# Variants of a nanobody against arsenate reductase

The target is a bacterial arsenate reductase.

Target sequence: MKLYGIPNCNTVKKARTWLTKNHIDIPFHDFKKQGVSEELLKAWLKQVNWEKLVNRQGTTWRQLPDEAKAAVCDESSAIRLMLEKSSVIKRPVLEMDGKIILGFDEAIYQTLFRTK

Starting nanobody, numbered sequentially rather than by an antibody scheme: EVQLVESGGGVVQPGGSLRLSCAASGFTLSDYNMYWYRQAAGIERELIAAILITGLEVYVDSVKGRFTISRDNSENTMYLQMNSLRAEDTGLYYCARDDEGLYDSGVSSPKDRSWGQGTLVTVSS

Backbone model:
């Protein structure tokens, strides 16, 4: 199991706080410090459409030039964007048993980790 | 406009079965995490099952093995098959969709989701 994200993001902080409170110690992958590989993104994109992995509601996407937004039109172009600007990747991502869970929902985490 | 309409509730004896439906409009159901919640009288809504965008099914322990969540993308409809029903399963059943705010700068909570109006399930002799 591994948690991916950017540690200063509110939702990532909530997920990590919840894990600590529940005595769950799993590795954290910091997108900014450790980077993101194409191989990782391809593995994730076998599970979700690229449009659901790229956060088009966030500040990083909205600040892109219109030309750059228009250039993101398929999986390949989305991978290039996510490699260049990891802040567009939805986070946190929980990797568990080869599957990814996007975002933090306390009830879902309680069920996945079988906590109360 | 996003709409969720639950149906299939009713009165059933203990040990019986019901199949709930959640018809979605205004969005593609398979693009979102989708949930079933249950609300008993005087209690807050509680998660009972979810089907995640990846197809992963999640069940709370109290319904695991008895309830099955599924979706039919051609009908844009989610289902909850409820078997071996018990009196404690009585309640108002809601389906819900995540919004886009559960990522990076957002926080997901039950009140931030799109909800249906609910369908009543009564398990009684």
């Amino acid at each position: 199991m591994k948690l991916y994200g950017i540690p200063n993001c509110n939702t990532v902080k909530k997920a990590r706080t919840w894990l600590t409170k529940n005595h769950i110690d799993i590795p954290f992958h910091d997108f900014k410090k450790q980077g993101v590989s194409e191989e990782l993104l391809k593995a994730w994109l076998k599970q979700v459409n690229w449009e659901k992995l790229v956060n088009r509601q966030g500040t990083t996407w909205r600040q892109l030039p219109d030309e750059a937004k228009a250039a993101v039109c398929d999986e390949s172009s989305a991978i290039r964007l996510m490699l260049e600007k990891s802040s567009v990747i939805k986070r946190p991502v929980l990797e568990m048993d080869g599957k990814i869970i996007l975002g933090f929902d306390e009830a879902i985490y309680q069920t996945l980790f079988r906590t109360k | 406009e996003v709409q969720l309409v639950e149906s299939g509730g009713g009165v059933v004896q203990p040990g019986g079965s019901l199949r709930l439906s959640c018809a979605a409009s205004g969005f593609t159901l398979s693009d979102y995490n989708m949930y079933w919640y249950r609300q008993a009288a005087g209690i807050e809504r509680e998660l009972i099952a979810a089907i995640l965008i990846t197809g992963l099914e999640v069940y709370v322990d109290s319904v695991k093995g008895r309830f099955t969540i599924s979706r039919d993308n051609s009908e844009n409809t989610m289902y909850l098959q409820m078997n071996s029903l018990r009196a404690e399963d009585t309640g108002l059943y809601y389906c819900a969709r995540d919004d886009e705010g559960l990522y990076d700068s957002g926080v997901s909570s039950p009140k931030d989701r799109s909800w249906g109006q609910g369908t009543l399930v009564t398990v009684s002799s």

All structures and effects described here are computed predictions, plausible but untested by experiment.

## N33D

In the presence of N33D, predicted binding to the target appears diminished. Asn33, in the binder's CDR1, only grazes target Leu102, and Asp33 finds no lasting partner. Binder Tyr103 also loses its contact with target Leu102, and binder Asp104 its salt bridge to target Arg91. Negative charge may be unwelcome here, and the starting design remains the parent sequence, the best so far and the base for each new swap.

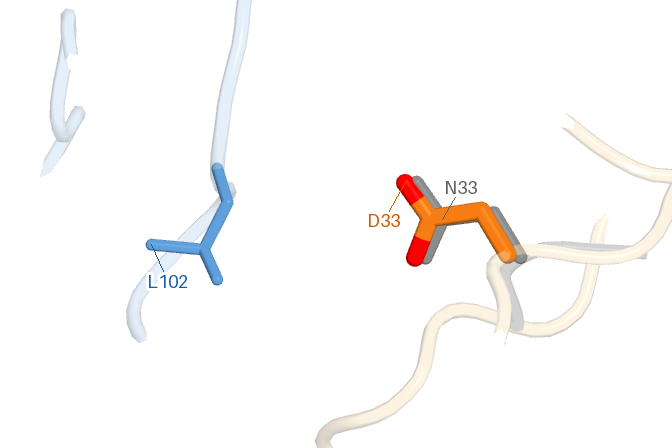
N33D beside target Leu102, with the old side chain in gray, the new one in orange and target residues in blue. Only one of the repeated predictions is pictured each time, with dashes for its possible hydrogen bonds; some don't hold up in repeat predictions, and the text doesn't count them.

## D31Y

When D31Y is introduced, the modelled complex is essentially no different in strength. Asp31 in CDR1 rests against target Lys52 and hydrogen-bonds to it through the backbone. Tyrosine keeps the packing without that bond, and the swap is not kept.

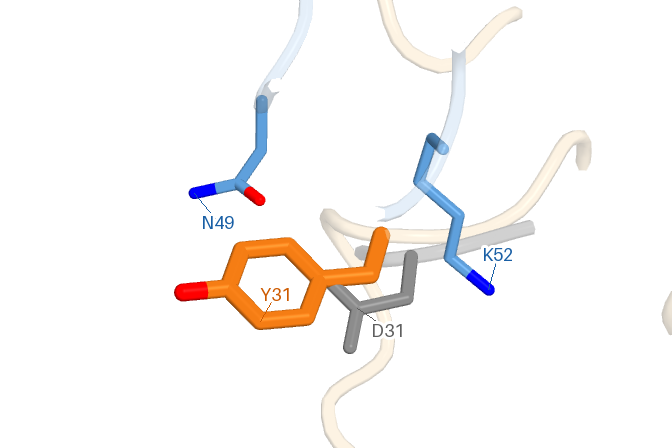
D31Y with target Asn49 and Lys52.

## A50Y

With A50Y in place, predicted binding is far weaker than for the parent sequence. Ala50 in CDR2 lies just within reach of target Ile108. The variant cannot be placed reliably on the target, which suggests that there is too little room for an aromatic ring.

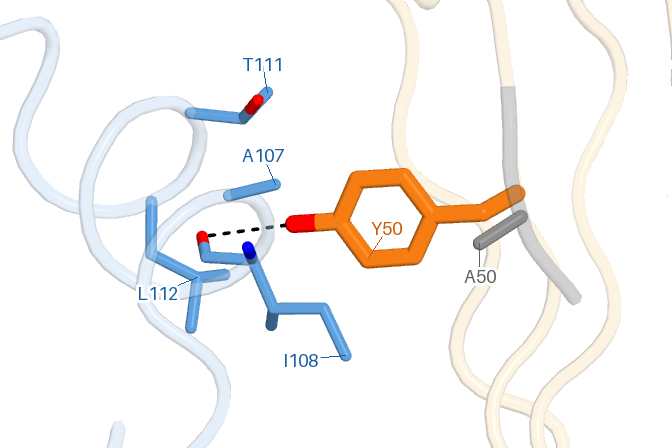
A50Y with target Ala107, Ile108, Thr111 and Leu112.

## V107W

In the presence of V107W, computed binding appears unaffected. Val107 in CDR3 leans on target Lys14, whereas tryptophan makes no consistent contact, and binder Asp104 loses its hydrogen bond to target Asn55. These contacts seem dispensable here, but with nothing gained, valine stays.

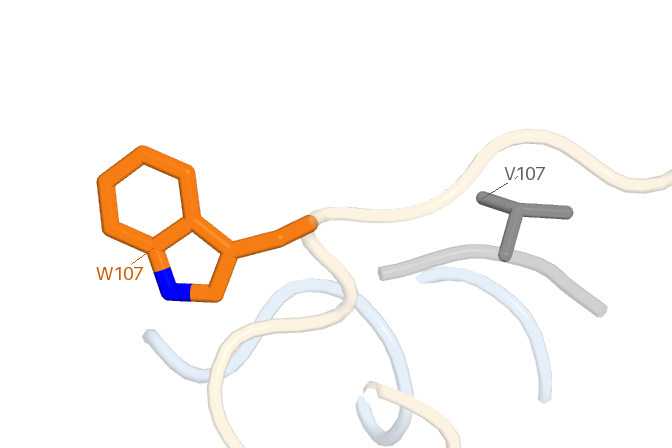
V107W, with the old binder overlaid on the new pose and no target residue near enough to draw.

## V58I

When V58I is introduced, the complex is predicted to be about as tight as before. Val58 in CDR2 sits against Ile108 and Thr111 on a target helix, and the larger isoleucine also reaches Leu112. New contacts appear elsewhere, including a hydrogen bond from binder Tyr35 to target Asp105, yet they bring no clear benefit and the swap is set aside.

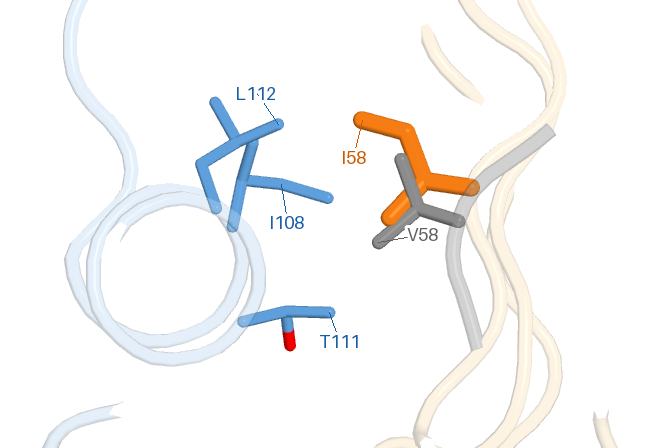
V58I with target Ile108, Thr111 and Leu112.

## Y32E

With Y32E in place, binding is expected to be weaker than for the parent sequence. Tyr32 in CDR1 only brushes target Lys52. Glutamate could in principle pair with that lysine, but the variant has no dependable docked structure. So slight a contact does not explain the loss; the ring may instead support the loop's shape.

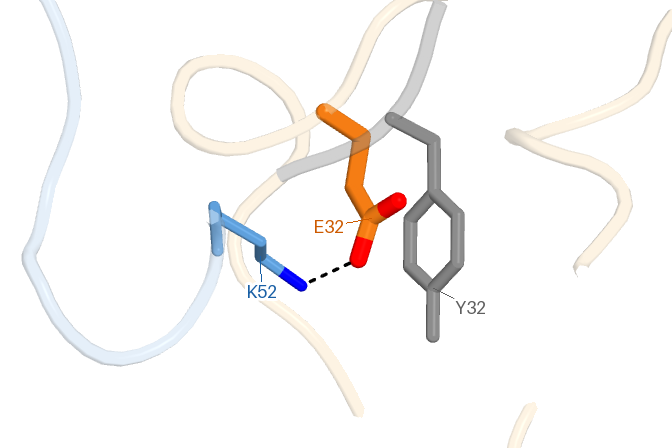
Y32E with target Lys52.

## L52Y

In the presence of L52Y, modelled binding appears greatly diminished. Leu52 in CDR2 makes a hydrophobic contact with Ile101 on a target strand. With tyrosine, the binder's placement becomes uncertain, perhaps because a rigid ring with a polar tip cannot fit where leucine does.

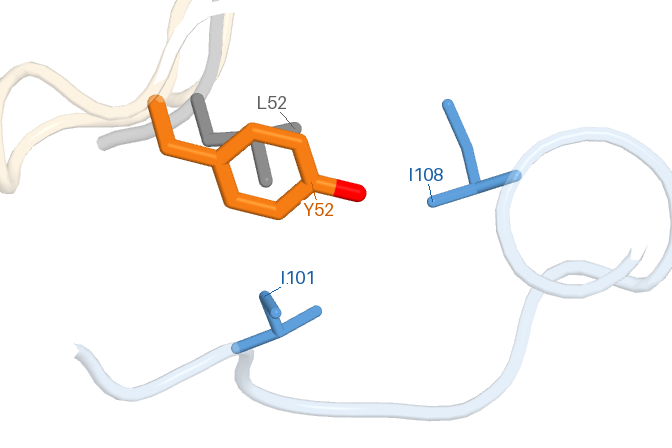
L52Y with target Ile101 and Ile108.

## Y103F

When Y103F is introduced, the predicted complex is tighter. Tyr103 in CDR3 lies against target Lys90, Leu102 and Gly103, while phenylalanine retains only Lys90. Binder Asp31 also loses its packing against target Lys52, and binder Asp104 its salt bridge to target Arg91. The contacts do not account for the gain, though removing the hydroxyl may spare the cost of partly burying a polar group. Y103F joins the parent sequence.

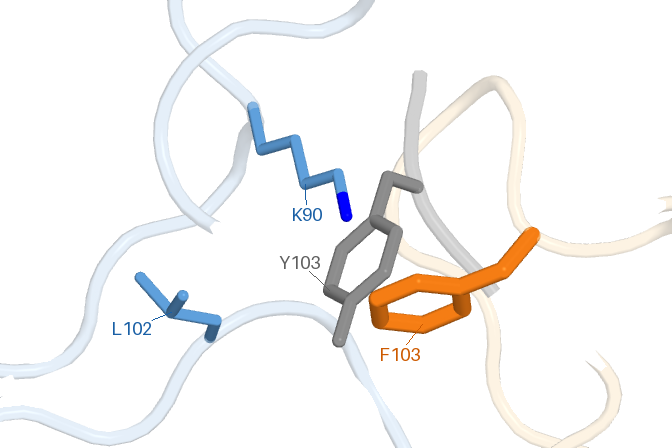
Y103F with target Lys90 and Leu102, the old binder overlaid on the new pose.

## F103N

With F103N in place, computed binding is weaker than for the parent sequence. Binder Phe103 rests on target Lys90, whereas asparagine meets target Gln57 instead. Binder Thr54 gains a contact with target Ile100, but this apparently does not make up for leaving Lys90. Phenylalanine stays.

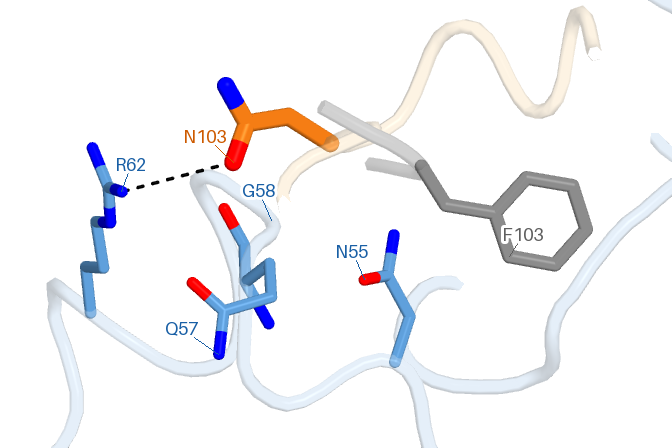
F103N with target Asn55, Gln57, Gly58 and Arg62, the old binder overlaid on the new pose.

## L52R

In the presence of L52R, predicted binding appears sharply diminished. The swap puts a long, charged side chain where binder Leu52 meets target Ile101, and no trustworthy arrangement of the complex emerges. Together with L52Y, this points to a site suited to a moderately sized aliphatic residue.

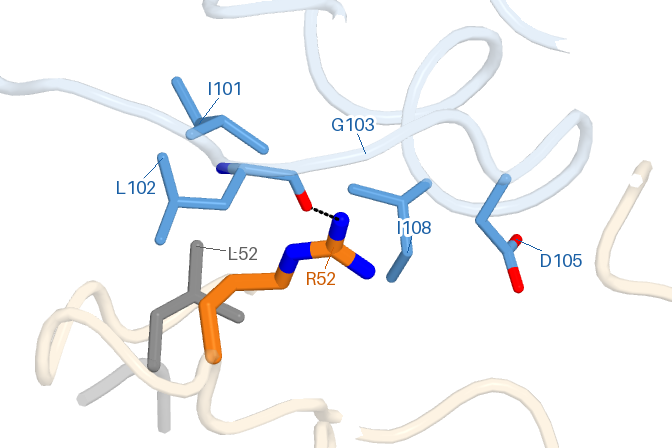
L52R with target Ile101, Leu102, Gly103, Asp105 and Ile108.

## A50W

When A50W is introduced, the modelled complex is much weaker. Binder Ala50 makes only glancing contact with target Ile108, and tryptophan, like tyrosine, leaves the binding mode unresolved. A position that makes little contact may still have no space to fill.

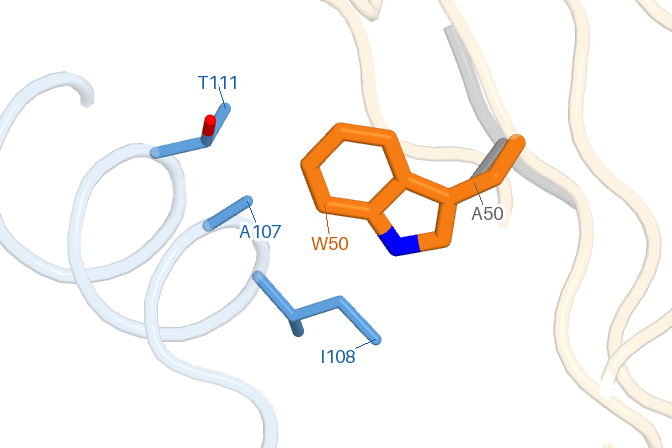
A50W with target Ala107, Ile108 and Thr111.

## R113P

With R113P in place, binding is predicted to be far weaker than for the parent sequence. Arg113 in CDR3 forms a salt bridge with target Asp105, while the proline variant has no well-defined position on the target. Proline both removes the charge and constrains the backbone, so either effect could be responsible.

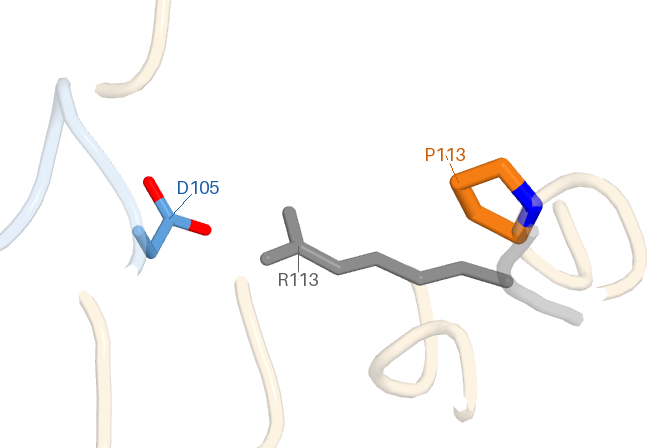
R113P with target Asp105.

## Y35F

In the presence of Y35F, modelled binding appears unaffected. Both rings at this CDR1 position lie against target Ile108, so the hydroxyl seems to add little in this background. The parent sequence keeps Tyr35.

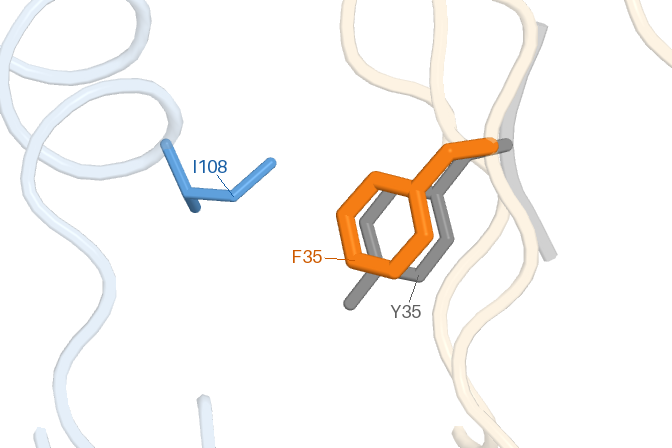
Y35F with target Ile108.

## N33Q

When N33Q is introduced, the computed complex is tighter. Binder Asn33 has no persistent target contact in the parent sequence, but glutamine, one methylene longer, hydrogen-bonds to target Asp105. Binder Tyr35 now bonds to the same aspartate, while binder Leu52 reaches target Ile108 and binder Val107 reaches target Phe104.

The added length probably brings a neutral donor within range of the carboxylate, whose charge could also explain the poorer prediction for N33D. N33Q is carried forward alongside Y103F.

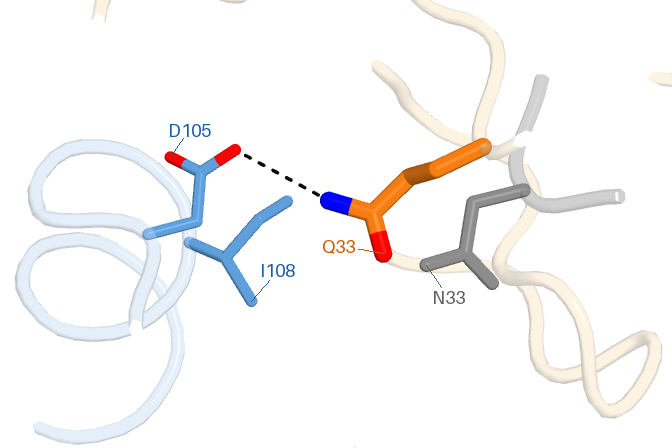
N33Q with target Asp105 and Ile108.

## F103N alongside Gln33

With F103N in place, predicted binding is now about the same as for the parent sequence. In this background, binder Phe103 only skims target Lys52, Asn55, Gln57 and Lys90, and asparagine hydrogen-bonds to Lys90. That bond, absent from the earlier Asn103 variant, may offset the missing ring. The effect of a swap can thus depend on the rest of the sequence. Phe103 is retained.

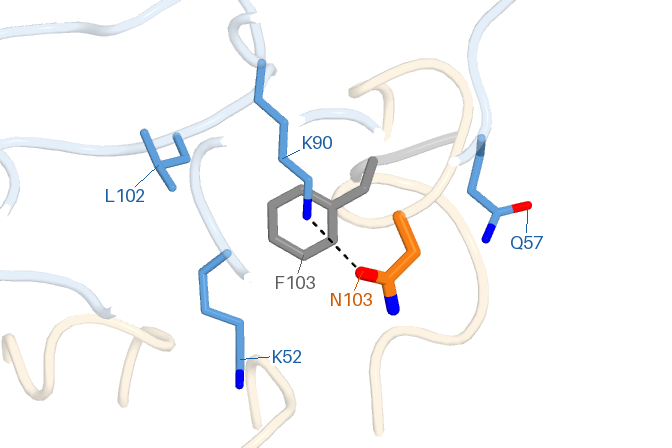
F103N with target Lys52, Gln57, Lys90 and Leu102.

## E100T

In the presence of E100T, computed binding appears enhanced. Glu100 in CDR3 pairs with target Lys52 and Lys90 in the starting design, but has no stable partner in the parent sequence, and neither does threonine.

The changes lie further along the loop. The backbone of binder Gly101 bonds to target Lys90, binder Leu102 meets the target's own Leu102, and binder Asp104 settles against target Cys9, while binder Val107 leaves target Thr11. The benefit is probably indirect, through the shape of CDR3. E100T enters the parent sequence.

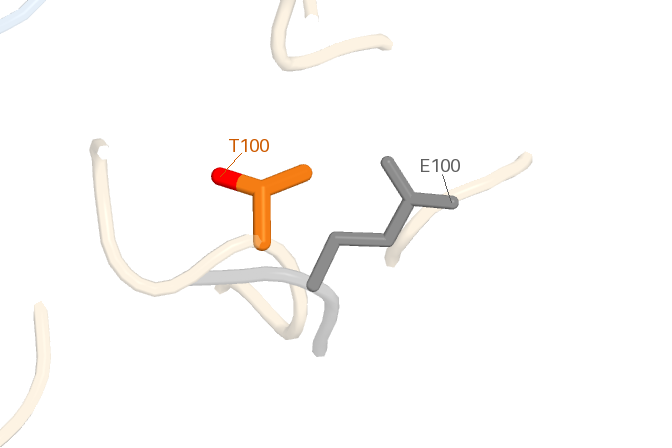
E100T, with no target residue near enough to draw.

## Q33N

When Q33N is introduced, the predicted complex is much weaker. Restoring the shorter amide reduces the hydrogen bond with target Asp105 to a marginal contact. The CDR3 contacts gained with E100T also disappear, and binder Asp98 comes close to the like-charged target Asp105. This reversal suggests that Gln33 helps organize the wider interface, and glutamine stays.

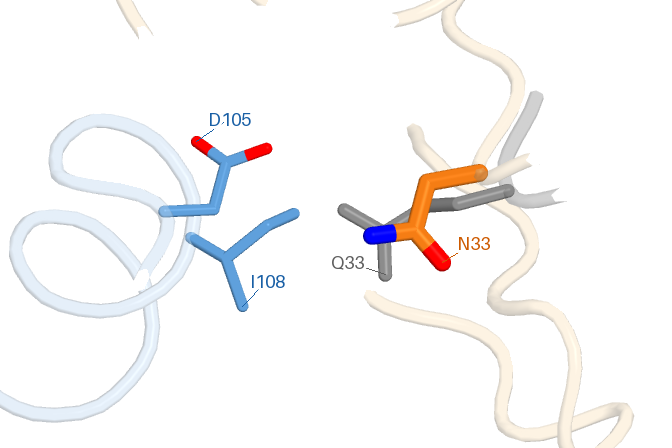
Q33N with target Asp105 and Ile108.

## G106S

With G106S in place, expected binding is about the same as for the parent sequence. Glycine and serine at this CDR3 position both hydrogen-bond to target Thr11 through the backbone, which probably makes the small side chain incidental. The swap is not adopted.

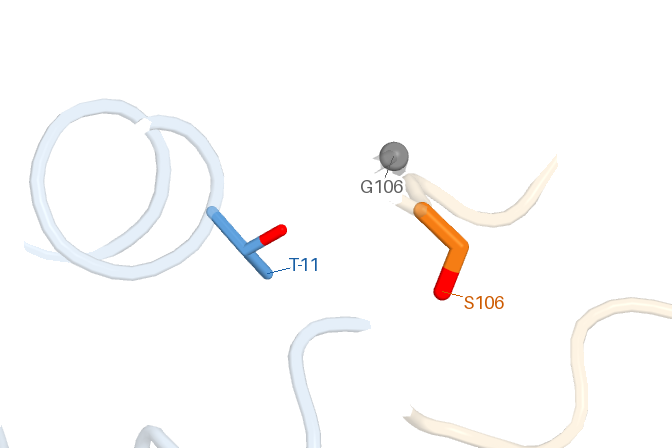
G106S with target Thr11.

## N33Q, E100T and Y103F together

The best design carries these three swaps. It is predicted to bind far better than the starting nanobody, and its interface is modelled with confidence.

Final sequence: EVQLVESGGGVVQPGGSLRLSCAASGFTLSDYQMYWYRQAAGIERELIAAILITGLEVYVDSVKGRFTISRDNSENTMYLQMNSLRAEDTGLYYCARDDTGLFDSGVSSPKDRSWGQGTLVTVSS

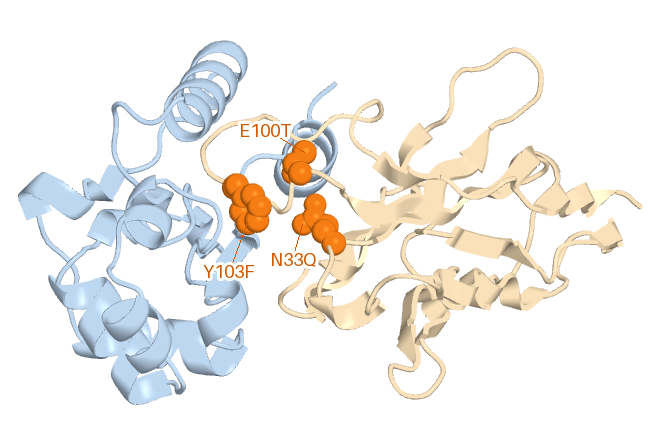
The whole final complex, with the target in pale blue, the binder in pale orange and side chains that differ from the start as orange spheres.

## What the target wants from a binder

The predictions favor hydrogen-bond donors and positive charge around target Asp105, supplied by binder Gln33, Tyr35 and Arg113. The evidence is clearest at position 33, where glutamine outperforms asparagine in both directions of the swap. Nearby, target Ile101, Ile108, Thr111 and Leu112 form a largely hydrophobic surface. The binder meets it well with a small residue at 50, leucine at 52, valine or isoleucine at 58 and an aromatic ring at 35.

In CDR3, the predictions favor threonine over glutamate at 100 and phenylalanine over tyrosine at 103, with asparagine comparable at 103 once Gln33 is present. In the final model, this loop makes backbone hydrogen bonds to target Thr11, Lys90 and Phe104, and its Asp104 pairs with target Arg91, so its shape probably deserves as much care as its side chains.

The changes to avoid in the binder are aromatic bulk at 50, tyrosine or arginine at 52, proline at 113, and acidic residues at 32 or 33. The swaps tried at 31, 106 and 107 are tolerated but offer no predicted gain.